A minibinder against a Christensenella LuxR family regulator

A glycine, with no side chain to cover it, sat in the middle of the target helix at this site, with two acidic residues to one side and leucines and an arginine to the other. The target was a LuxR family transcriptional regulator from Christensenella, possibly one domain of it.

Target sequence: MDSQKKKELIAGYKERKISGGVYMITNTKTGMRLLAAETNLEGSKNKFDFCIKTNLCSYPKLQEEWKRYGAQAFTFEVLDEIEKKDAQTLSSFQEDLEGLLSLRRAQYPQSSLY

Starting binder: PEEIFRMFKAIEEMALQMILEIARRLRRAFRRSGGEESDRRFQARIKALAKILQDLKRALERARRRARRNQ

Here is the predicted structure of the unmutated complex.
């Protein structure tokens, strides 16, 4: 790898920002919702897309209804996106995500949550 | 215009950070005491915080729409 190409790869990597947050997967046939908080929303979306593409559900709480209603019943939505600050520890960031998740879960009937 | 929009977004973000700090402190207090009754009190307080945040977001959105109309 030449020096210019290496510098471009490093610059691209350094410009990526890790955005965490809360996402929601909805079963559109039943109205049931899975809410989760993750440190990397891009990874969360990629996992969901892979489950759709392969029709292989890797969310334990969804597996029974995935079989019953099919992959096409499910949608993915980001509810909150926050960036970790440089001065913030990973542990502190995870606490913020747990707070966000708790706040979001409180907005929905508990009977509609997986 | 855009300046007013940015001001309302900044206020919303500040409020979220304050609420997350409160939630963090409530969770730490819950972990120290533990138990079923402590969990119910924690969940009730989280629910109250969620309502406050939602009401604030709605009030800020209404204020933003009013400011846009007066342009």
């Amino acid at each position: 790898m030449d020096s210019q190409k290496k510098k471009e790869l490093i610059a691209g990597y350094k410009e990526r920002k890790i955005s965490g947050g809360v996402y929601m997967i909805t079963n559109t046939k039943t109205g049931m919702r899975l809410l989760a908080a993750e440190t990397n929303l891009e990874g969360s979306k990629n996992k969901f897309d892979f489950c759709i593409k392969t029709n292989l559900c890797s969310y334990p709480k969804l597996q029974e209804e995935w079989k019953r209603y099919g992959a096409q019943a499910f949608t993915f939505e980001v509810l909150d996106e926050i960036e970790k600050k440089d001065a913030q520890t990973l542990s502190s960031f995870q606490e913020d995500l747990e707070g966000l998740l708790s706040l979001r879960r409180a907005q929905y009937p508990q009977s509609s949550l997986y | 215009p855009e300046e007013i929009f940015r001001m309302f977004k900044a206020i919303e973000e500040m409020a979220l950070q304050m609420i997350l700090e409160i939630a963090r402190r409530l969770r730490r207090a819950f972990r120290r005491s533990g138990g079923e009754e402590s969990d119910r009190r924690f969940q009730a307080r989280i629910k109250a915080l969620a309502k406050i945040l939602q009401d604030l977001k709605r009030a800020l959105e209404r204020a933003r729409r009013r400011a846009r109309r007066n342009q």

Nothing here was measured, and every structure and outcome was a computed prediction. The binder had 71 residues, so higher numbers always belong to the target. On its first helix, Leu20 lay against target Asp96, Gly99 and Leu100, while its second helix met Ser102, Leu103 and Gln107. Each design was made from, and compared with, the best one so far, called the template.

The first design put glutamine in place of Glu13 and tyrosine in place of Phe30, two first-helix residues without lasting target contacts. Under these edits the interface was predicted to become stronger, and both were kept. Gln13 hydrogen-bonded to the backbone of target Glu81, while Tyr30 stayed unengaged. The second helix gained hydrogen bonds, though Ile19 and Ile46 lost packing. A neutral amide plausibly suited this acidic strand better than a carboxylate, but the pair alone could not assign credit.

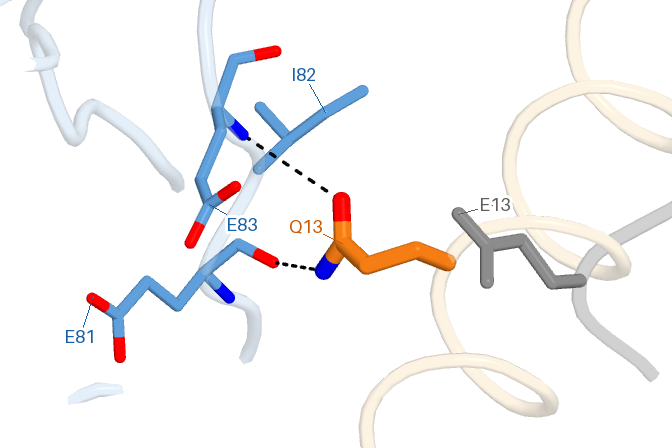
Glutamine in place of Glu13 near target Glu81, Ile82 and Glu83, with the old side chain gray, the new one orange and the target's residues blue. Throughout, dashed lines are the polar contacts of just the one model drawn; some don't hold up in repeat predictions, and the text doesn't count them.

Next came methionine in place of Arg24, which formed a salt bridge with target Asp96, and serine in place of Ala50, which rested against Leu103 and Gln107. This binder was predicted to hold the target more loosely, and the template stayed. No reliable bound arrangement emerged, so the lost charge pair and a hydroxyl beside a leucine were only possible causes.

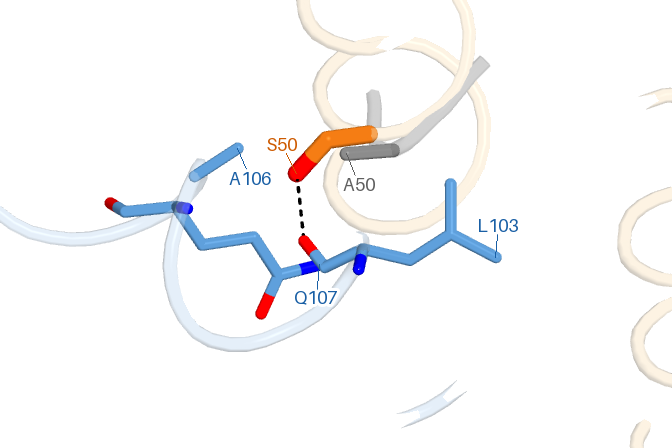
Serine in place of Ala50, with target Leu103, Ala106 and Gln107.

Leucine in place of Arg27, which only grazed target Gly99 and Ser102, was paired with glycine in place of Ala50, the neighbor of Leu103 and Gln107. With these in place, the modelled binder appeared to match the template, and neither was kept. Both new residues made only faint contact. Leu16 settled against target Ile82 and Lys47 gained a backbone hydrogen bond to Gln107, which may have offset the missing methyl group.

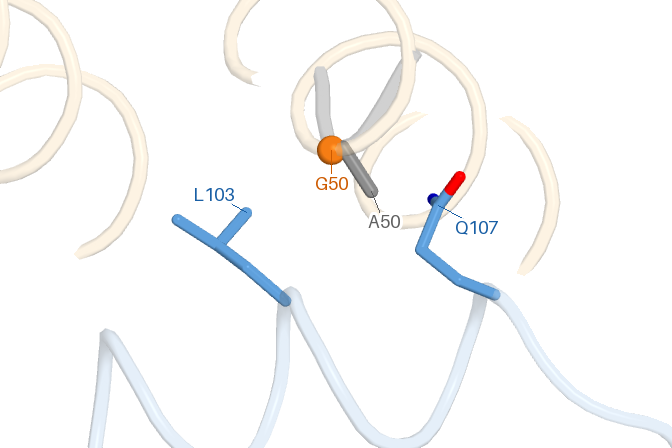
Glycine in place of Ala50 by target Leu103 and Gln107, with the old binder laid onto the new pose.

On the second helix, glutamine was tried in place of Lys57. The lysine bonded to the backbone of target Leu79 and paired with Asp80, but sat near the like-charged Arg104. The variant's predicted affinity came out behind the template's. Gln57 hydrogen-bonded to Arg104, while Gln54 lost its own bond to that arginine. The long, neutral side chain apparently offered too little in exchange for the lysine's contacts.

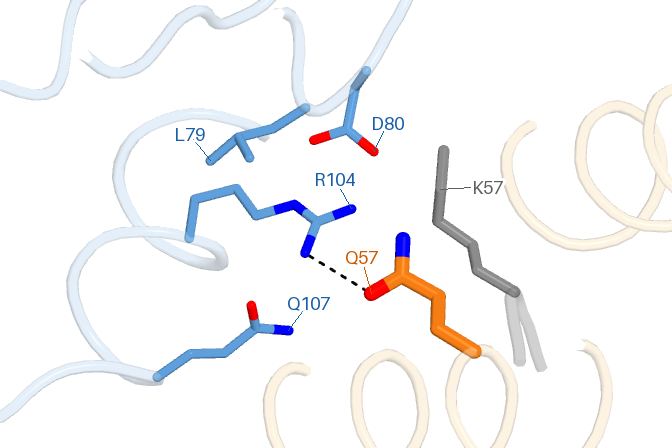
Glutamine in place of Lys57, with target Leu79, Asp80, Arg104 and Gln107.

Aspartate in place of Lys57 reversed the charge between target Asp80 and Arg104. The edit improved predicted binding and entered the template. Asp57 formed a salt bridge with Arg104, Leu16 packed against Ile82 and Leu100, and Arg31 paired with Glu95, although Gln54 again lost its bond. A short side chain that attracted the arginine probably let the helices seat better.

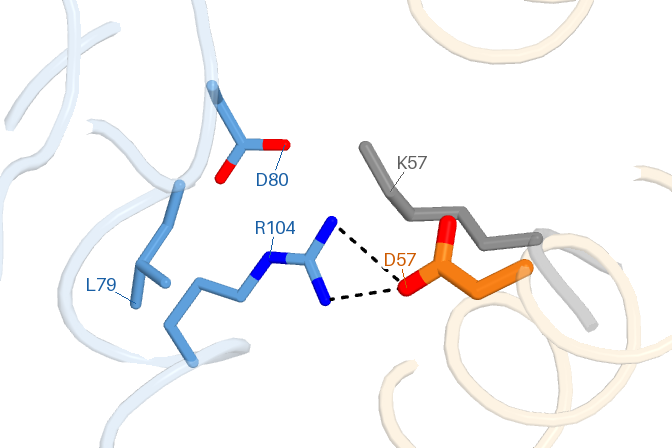
Aspartate in place of Lys57, with target Leu79, Asp80 and Arg104.

Glutamate in place of Asp57 lengthened the partner of target Arg104 by one methylene. The computed change in binding was a large decrease. The salt bridge survived, but the carboxylate now came close to target Asp80, and Leu16 lost its packing against Ile82 and Leu100. Charge alone seemed insufficient, since extra reach brought repulsion with it.

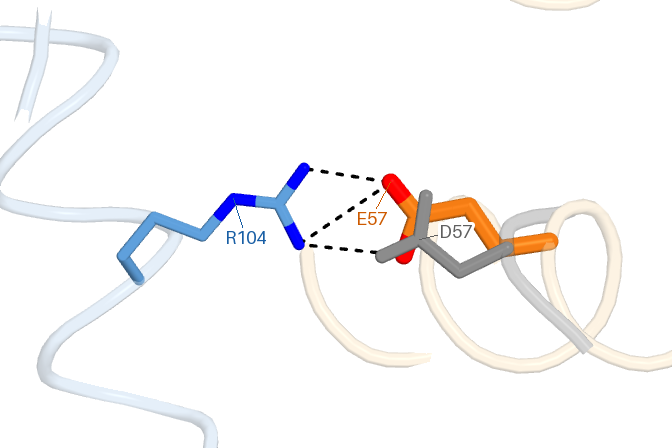
Glutamate in place of Asp57, with target Arg104.

Leucine in place of Asp57 exchanged the acid facing target Arg104 for a nonpolar group of similar shape. Under this edit the interface was predicted to become much weaker, so aspartate stayed. Leu57 hardly reached the arginine, and Leu16 and Ile46 lost their packing, though Arg24 gained some against Asp96. A side chain unable to hydrogen-bond probably had little to offer this charged patch.

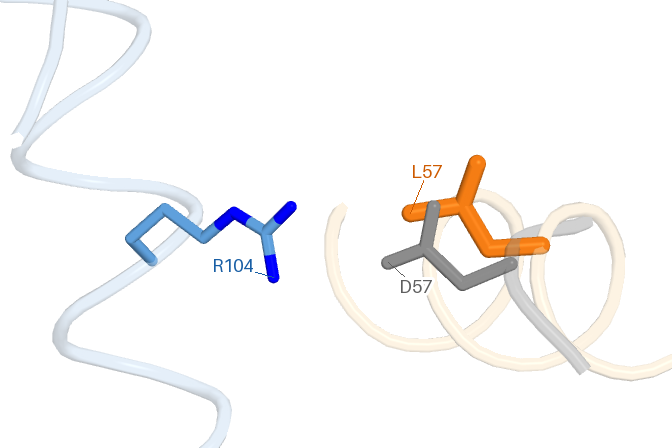
Leucine in place of Asp57, with target Arg104.

On the first helix, tyrosine went in place of Ala23, which had no consistent target contact. The binder was predicted to grip the target more tightly, and the edit was carried forward. The ring lay over target Gly99, and Arg27 now packed and formed a salt bridge with Glu95. Glycine leaves a shallow hollow on a helix, which a flat ring could probably cover where alanine fell short.

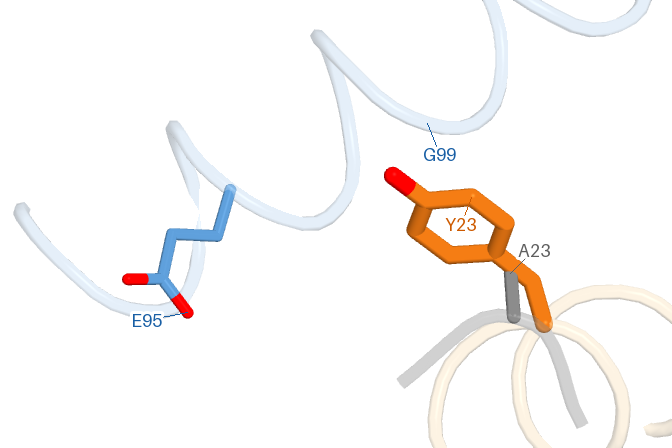
Tyrosine in place of Ala23, with target Glu95 and Gly99.

Glutamine then went in place of Arg27, the partner of target Glu95. With it in place, the modelled binder appeared to fall far short of the template. It adopted a different pose, in which Gln27 merely brushed the target's Lys53. The arginine had been replaceable, alongside another edit, while it made little contact, but once paired with Glu95 it seemingly helped fix the binder's orientation.

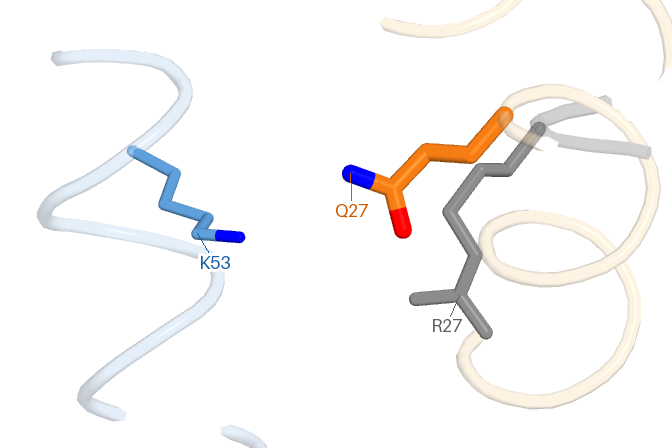
Glutamine in place of Arg27 by target Lys53, with the old binder laid onto the new pose.

Phenylalanine in place of Leu49 enlarged a second-helix residue that leaned on target Leu103. Its predicted affinity came out far behind the template's. The ring scarcely met Leu103, although Ala50 picked up contact with Ala106. A rigid aromatic group probably could not reproduce the close fit of the two leucines.

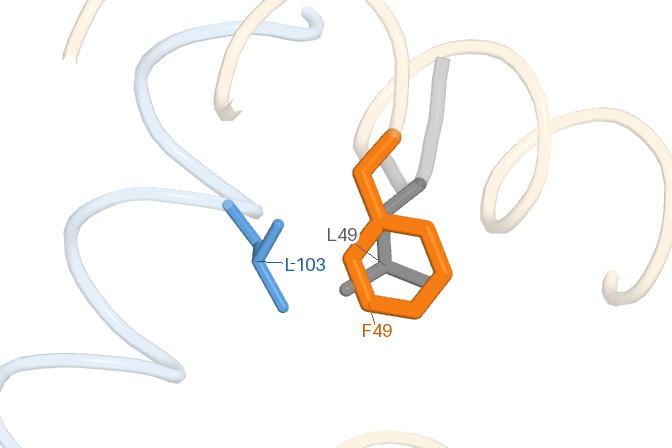
Phenylalanine in place of Leu49, with target Leu103.

Isoleucine in place of Leu60 altered a second-helix residue with no regular partner on the target. The edit left predicted binding about where it was and was not kept. Ile60 also stayed clear of the target, which likely explained why the shifted branch mattered so little.

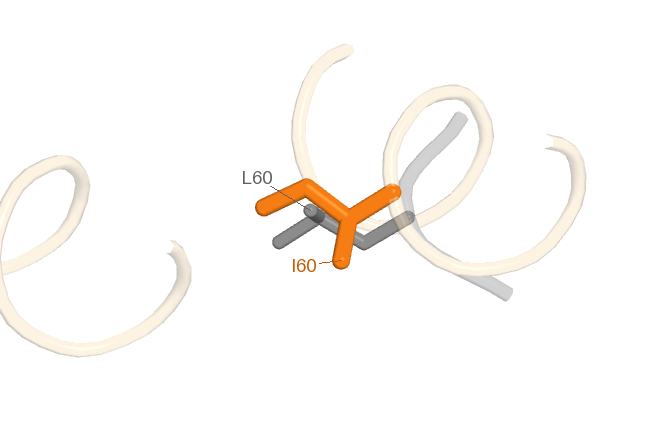
Isoleucine in place of Leu60, with no target residue near enough to draw.

Histidine in place of Leu20, which nestled among target Ile82, Asp96 and Leu100, came with valine in place of Arg27, the partner of Glu95. The expected effect on binding was a steep drop, and the binder could not be placed with confidence. A polar ring in a largely hydrophobic contact, the loss of a salt bridge, or both could have been responsible.

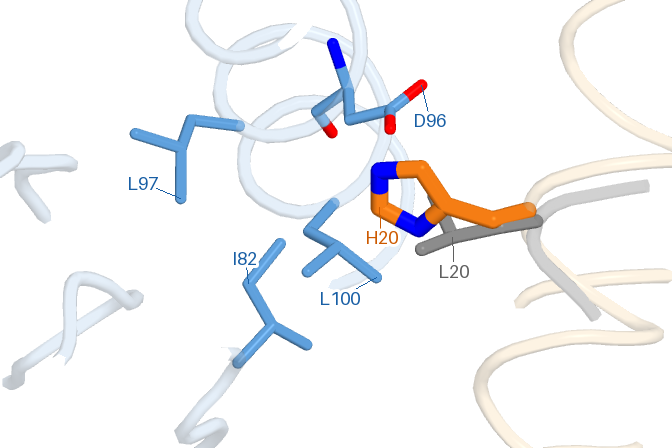
Histidine in place of Leu20 among target Ile82, Asp96, Leu97 and Leu100, with the variant laid onto the earlier pose.

Glutamate in place of Gln13 restored the starting residue where the amide had bonded to the backbone of target Glu81. Under this edit the interface was predicted to become weaker, so glutamine stayed. Glu13 found no lasting contact. This change isolated position 13 and suggested that the amide mattered, as it can donate a hydrogen bond to a backbone carbonyl and a carboxylate cannot.

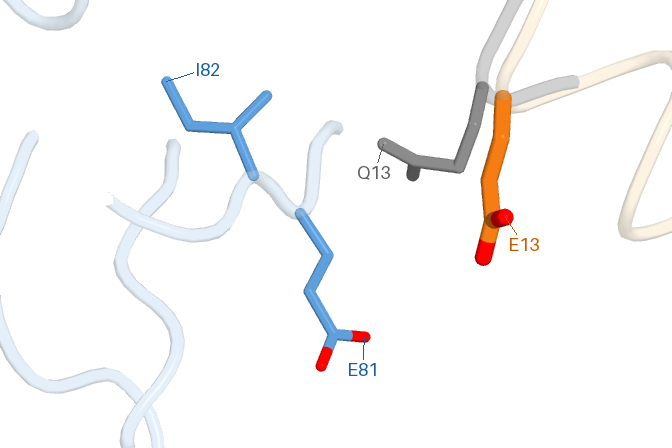
Glutamate in place of Gln13, with target Glu81 and Ile82.

Another design had glutamate in place of Leu20 and serine in place of Tyr23, residues that together covered target Ile82, Asp96, Gly99 and Leu100. It was predicted to bind far more loosely, and no dependable pose was found. Setting an acid beside Asp96 and removing the ring over Gly99 were both plausible costs, but they could not be separated.

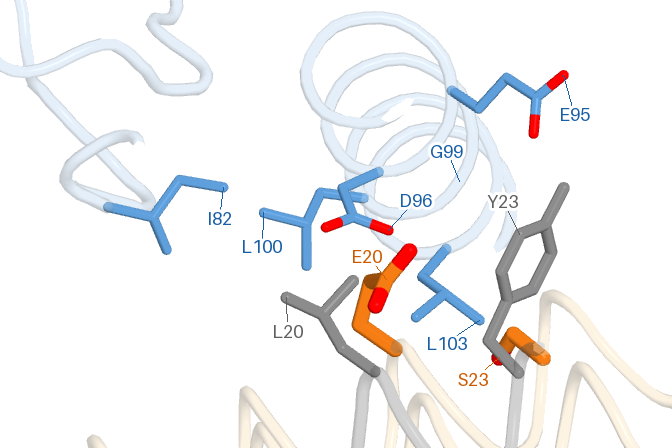
Glutamate in place of Leu20 and serine in place of Tyr23 near target Ile82, Asp96, Gly99 and Leu100, with the variant laid onto the earlier pose.

Phenylalanine in place of Leu20 and methionine in place of Arg27 were combined with alanine in place of Leu53 and asparagine in place of Gln54. Leu20 had touched target Ile82, Asp96 and Leu100, and Arg27 had held Glu95. Leu53 had lain against Leu103 and Arg104, and Gln54 against Gln107. With all four in place, the modelled binder appeared to trail the template badly, and its placement was uncertain. Contacts on both helices had been altered, so no single edit could be blamed.

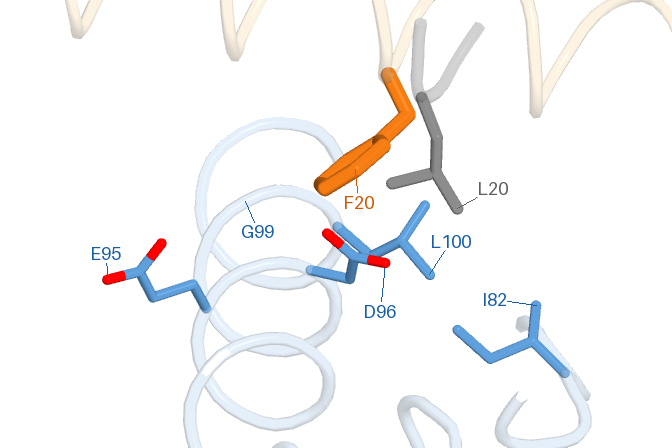
Phenylalanine in place of Leu20, with target Ile82, Glu95, Asp96, Gly99 and Leu100.

The next design carried tyrosine in place of Lys9, arginine in place of Gln17, threonine in place of Asp57 and leucine in place of Arg68. Lys9 and Gln17 had only skimmed target Glu81 and Ile82 respectively, Asp57 had paired with Arg104, and Arg68 had been unengaged. Predicted affinity came out ahead of the template's, and all four edits were kept.

Tyr9 packed against and hydrogen-bonded to target Glu83. Arg17 lay along Ile82 and Lys85, despite the lysine's like charge, and both it and Gln13 bonded to the backbone of Glu83. Thr57, still short and polar, hydrogen-bonded to Arg104, while Leu68 had no steady partner. The broader hold on the strand was a likely reason, though no edit was tested alone.

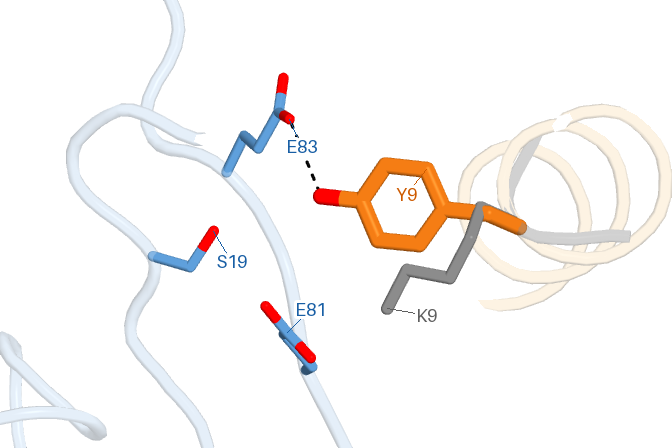
Tyrosine in place of Lys9 by target Ser19, Glu81 and Glu83, with the old binder laid onto the new pose.

Threonine in place of Ile19, which lightly touched target Leu103, came with valine in place of Ala50, which sat against Leu103 and made a backbone hydrogen bond to Gln107. The pair sharply impaired predicted binding and was dropped. Thr19 remained marginal and Val50 packed against Leu103 and Gln107. Leu20 and Tyr23 gained packing, but Leu53 left Leu103 and Arg104, and Arg27 lost its salt bridge. The bulkier valine may have wedged the second helix away, though the threonine could also have contributed.

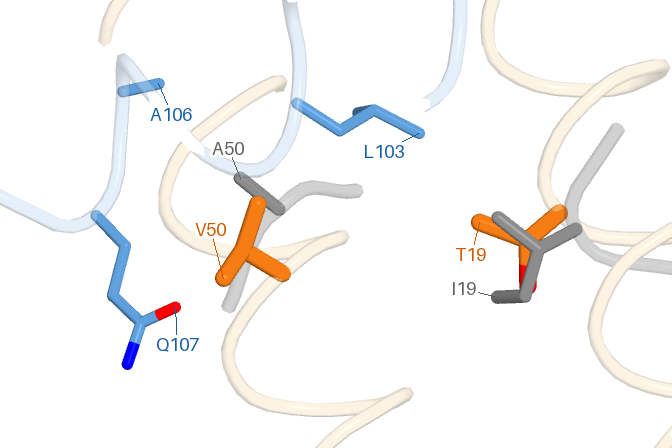
Valine in place of Ala50 and threonine in place of Ile19, with target Leu103, Ala106 and Gln107.

Glutamine in place of Lys51 removed a second-helix charge that had no persistent target contact. The computed change in binding was essentially none, and the template stayed. Gln51 was likewise unengaged, and the only new packing, between Phe5 and Ile10, was probably incidental.

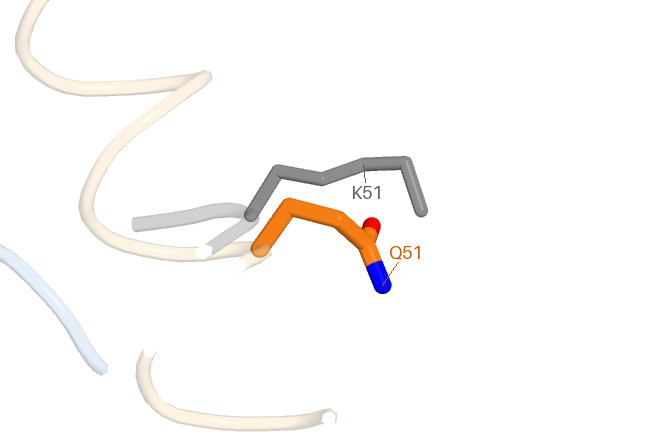
Glutamine in place of Lys51, with no target residue near enough to draw.

The best design overall carried Tyr9, Gln13, Arg17, Tyr23, Tyr30, Thr57 and Leu68. It was predicted to bind far better than the starting binder, with a confidently modelled interface.

Final sequence: PEEIFRMFYAIEQMALRMILEIYRRLRRAYRRSGGEESDRRFQARIKALAKILQDLTRALERARRRALRNQ

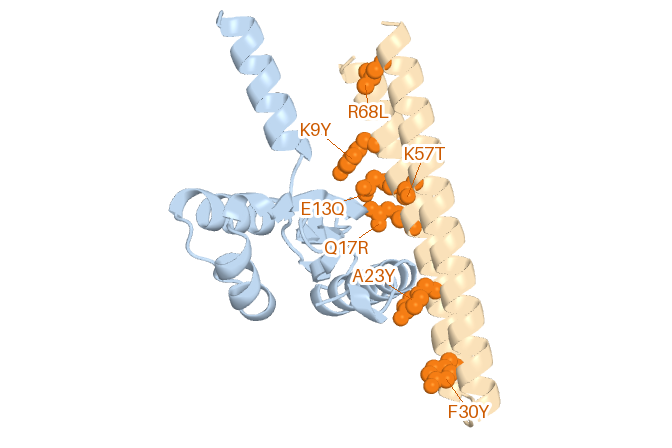
The final complex, with the target pale blue, the binder pale orange and the side chains that differ from the start as orange spheres.

Against this target, the predictions favored a hydrophobic center with polar edges. At the center, binder Leu20 met target Asp96 and Leu100, Leu16 met Ile82, and the ring of Tyr23 covered Gly99, while Ile46, Leu49, a small Ala50 and Leu53 surrounded Leu103. At the edges, the hydrogen-bond donors Tyr9, Gln13 and Arg17 followed the target strand from Glu81 to Glu83, Arg24 and Arg27 paired with Asp96 and Glu95, and Gln54 rested on Gln107. Position 57 did best with a short polar partner for Arg104, either aspartate or, alongside other edits, threonine.

The predictions disfavored an acid at binder position 13, glutamine at 27, phenylalanine at 49, and long or nonpolar side chains at 57. Replacing Leu20 or enlarging Ala50 also fared poorly, although only combined edits tested them. Modest changes at positions 51 and 60, away from the target, made little predicted difference.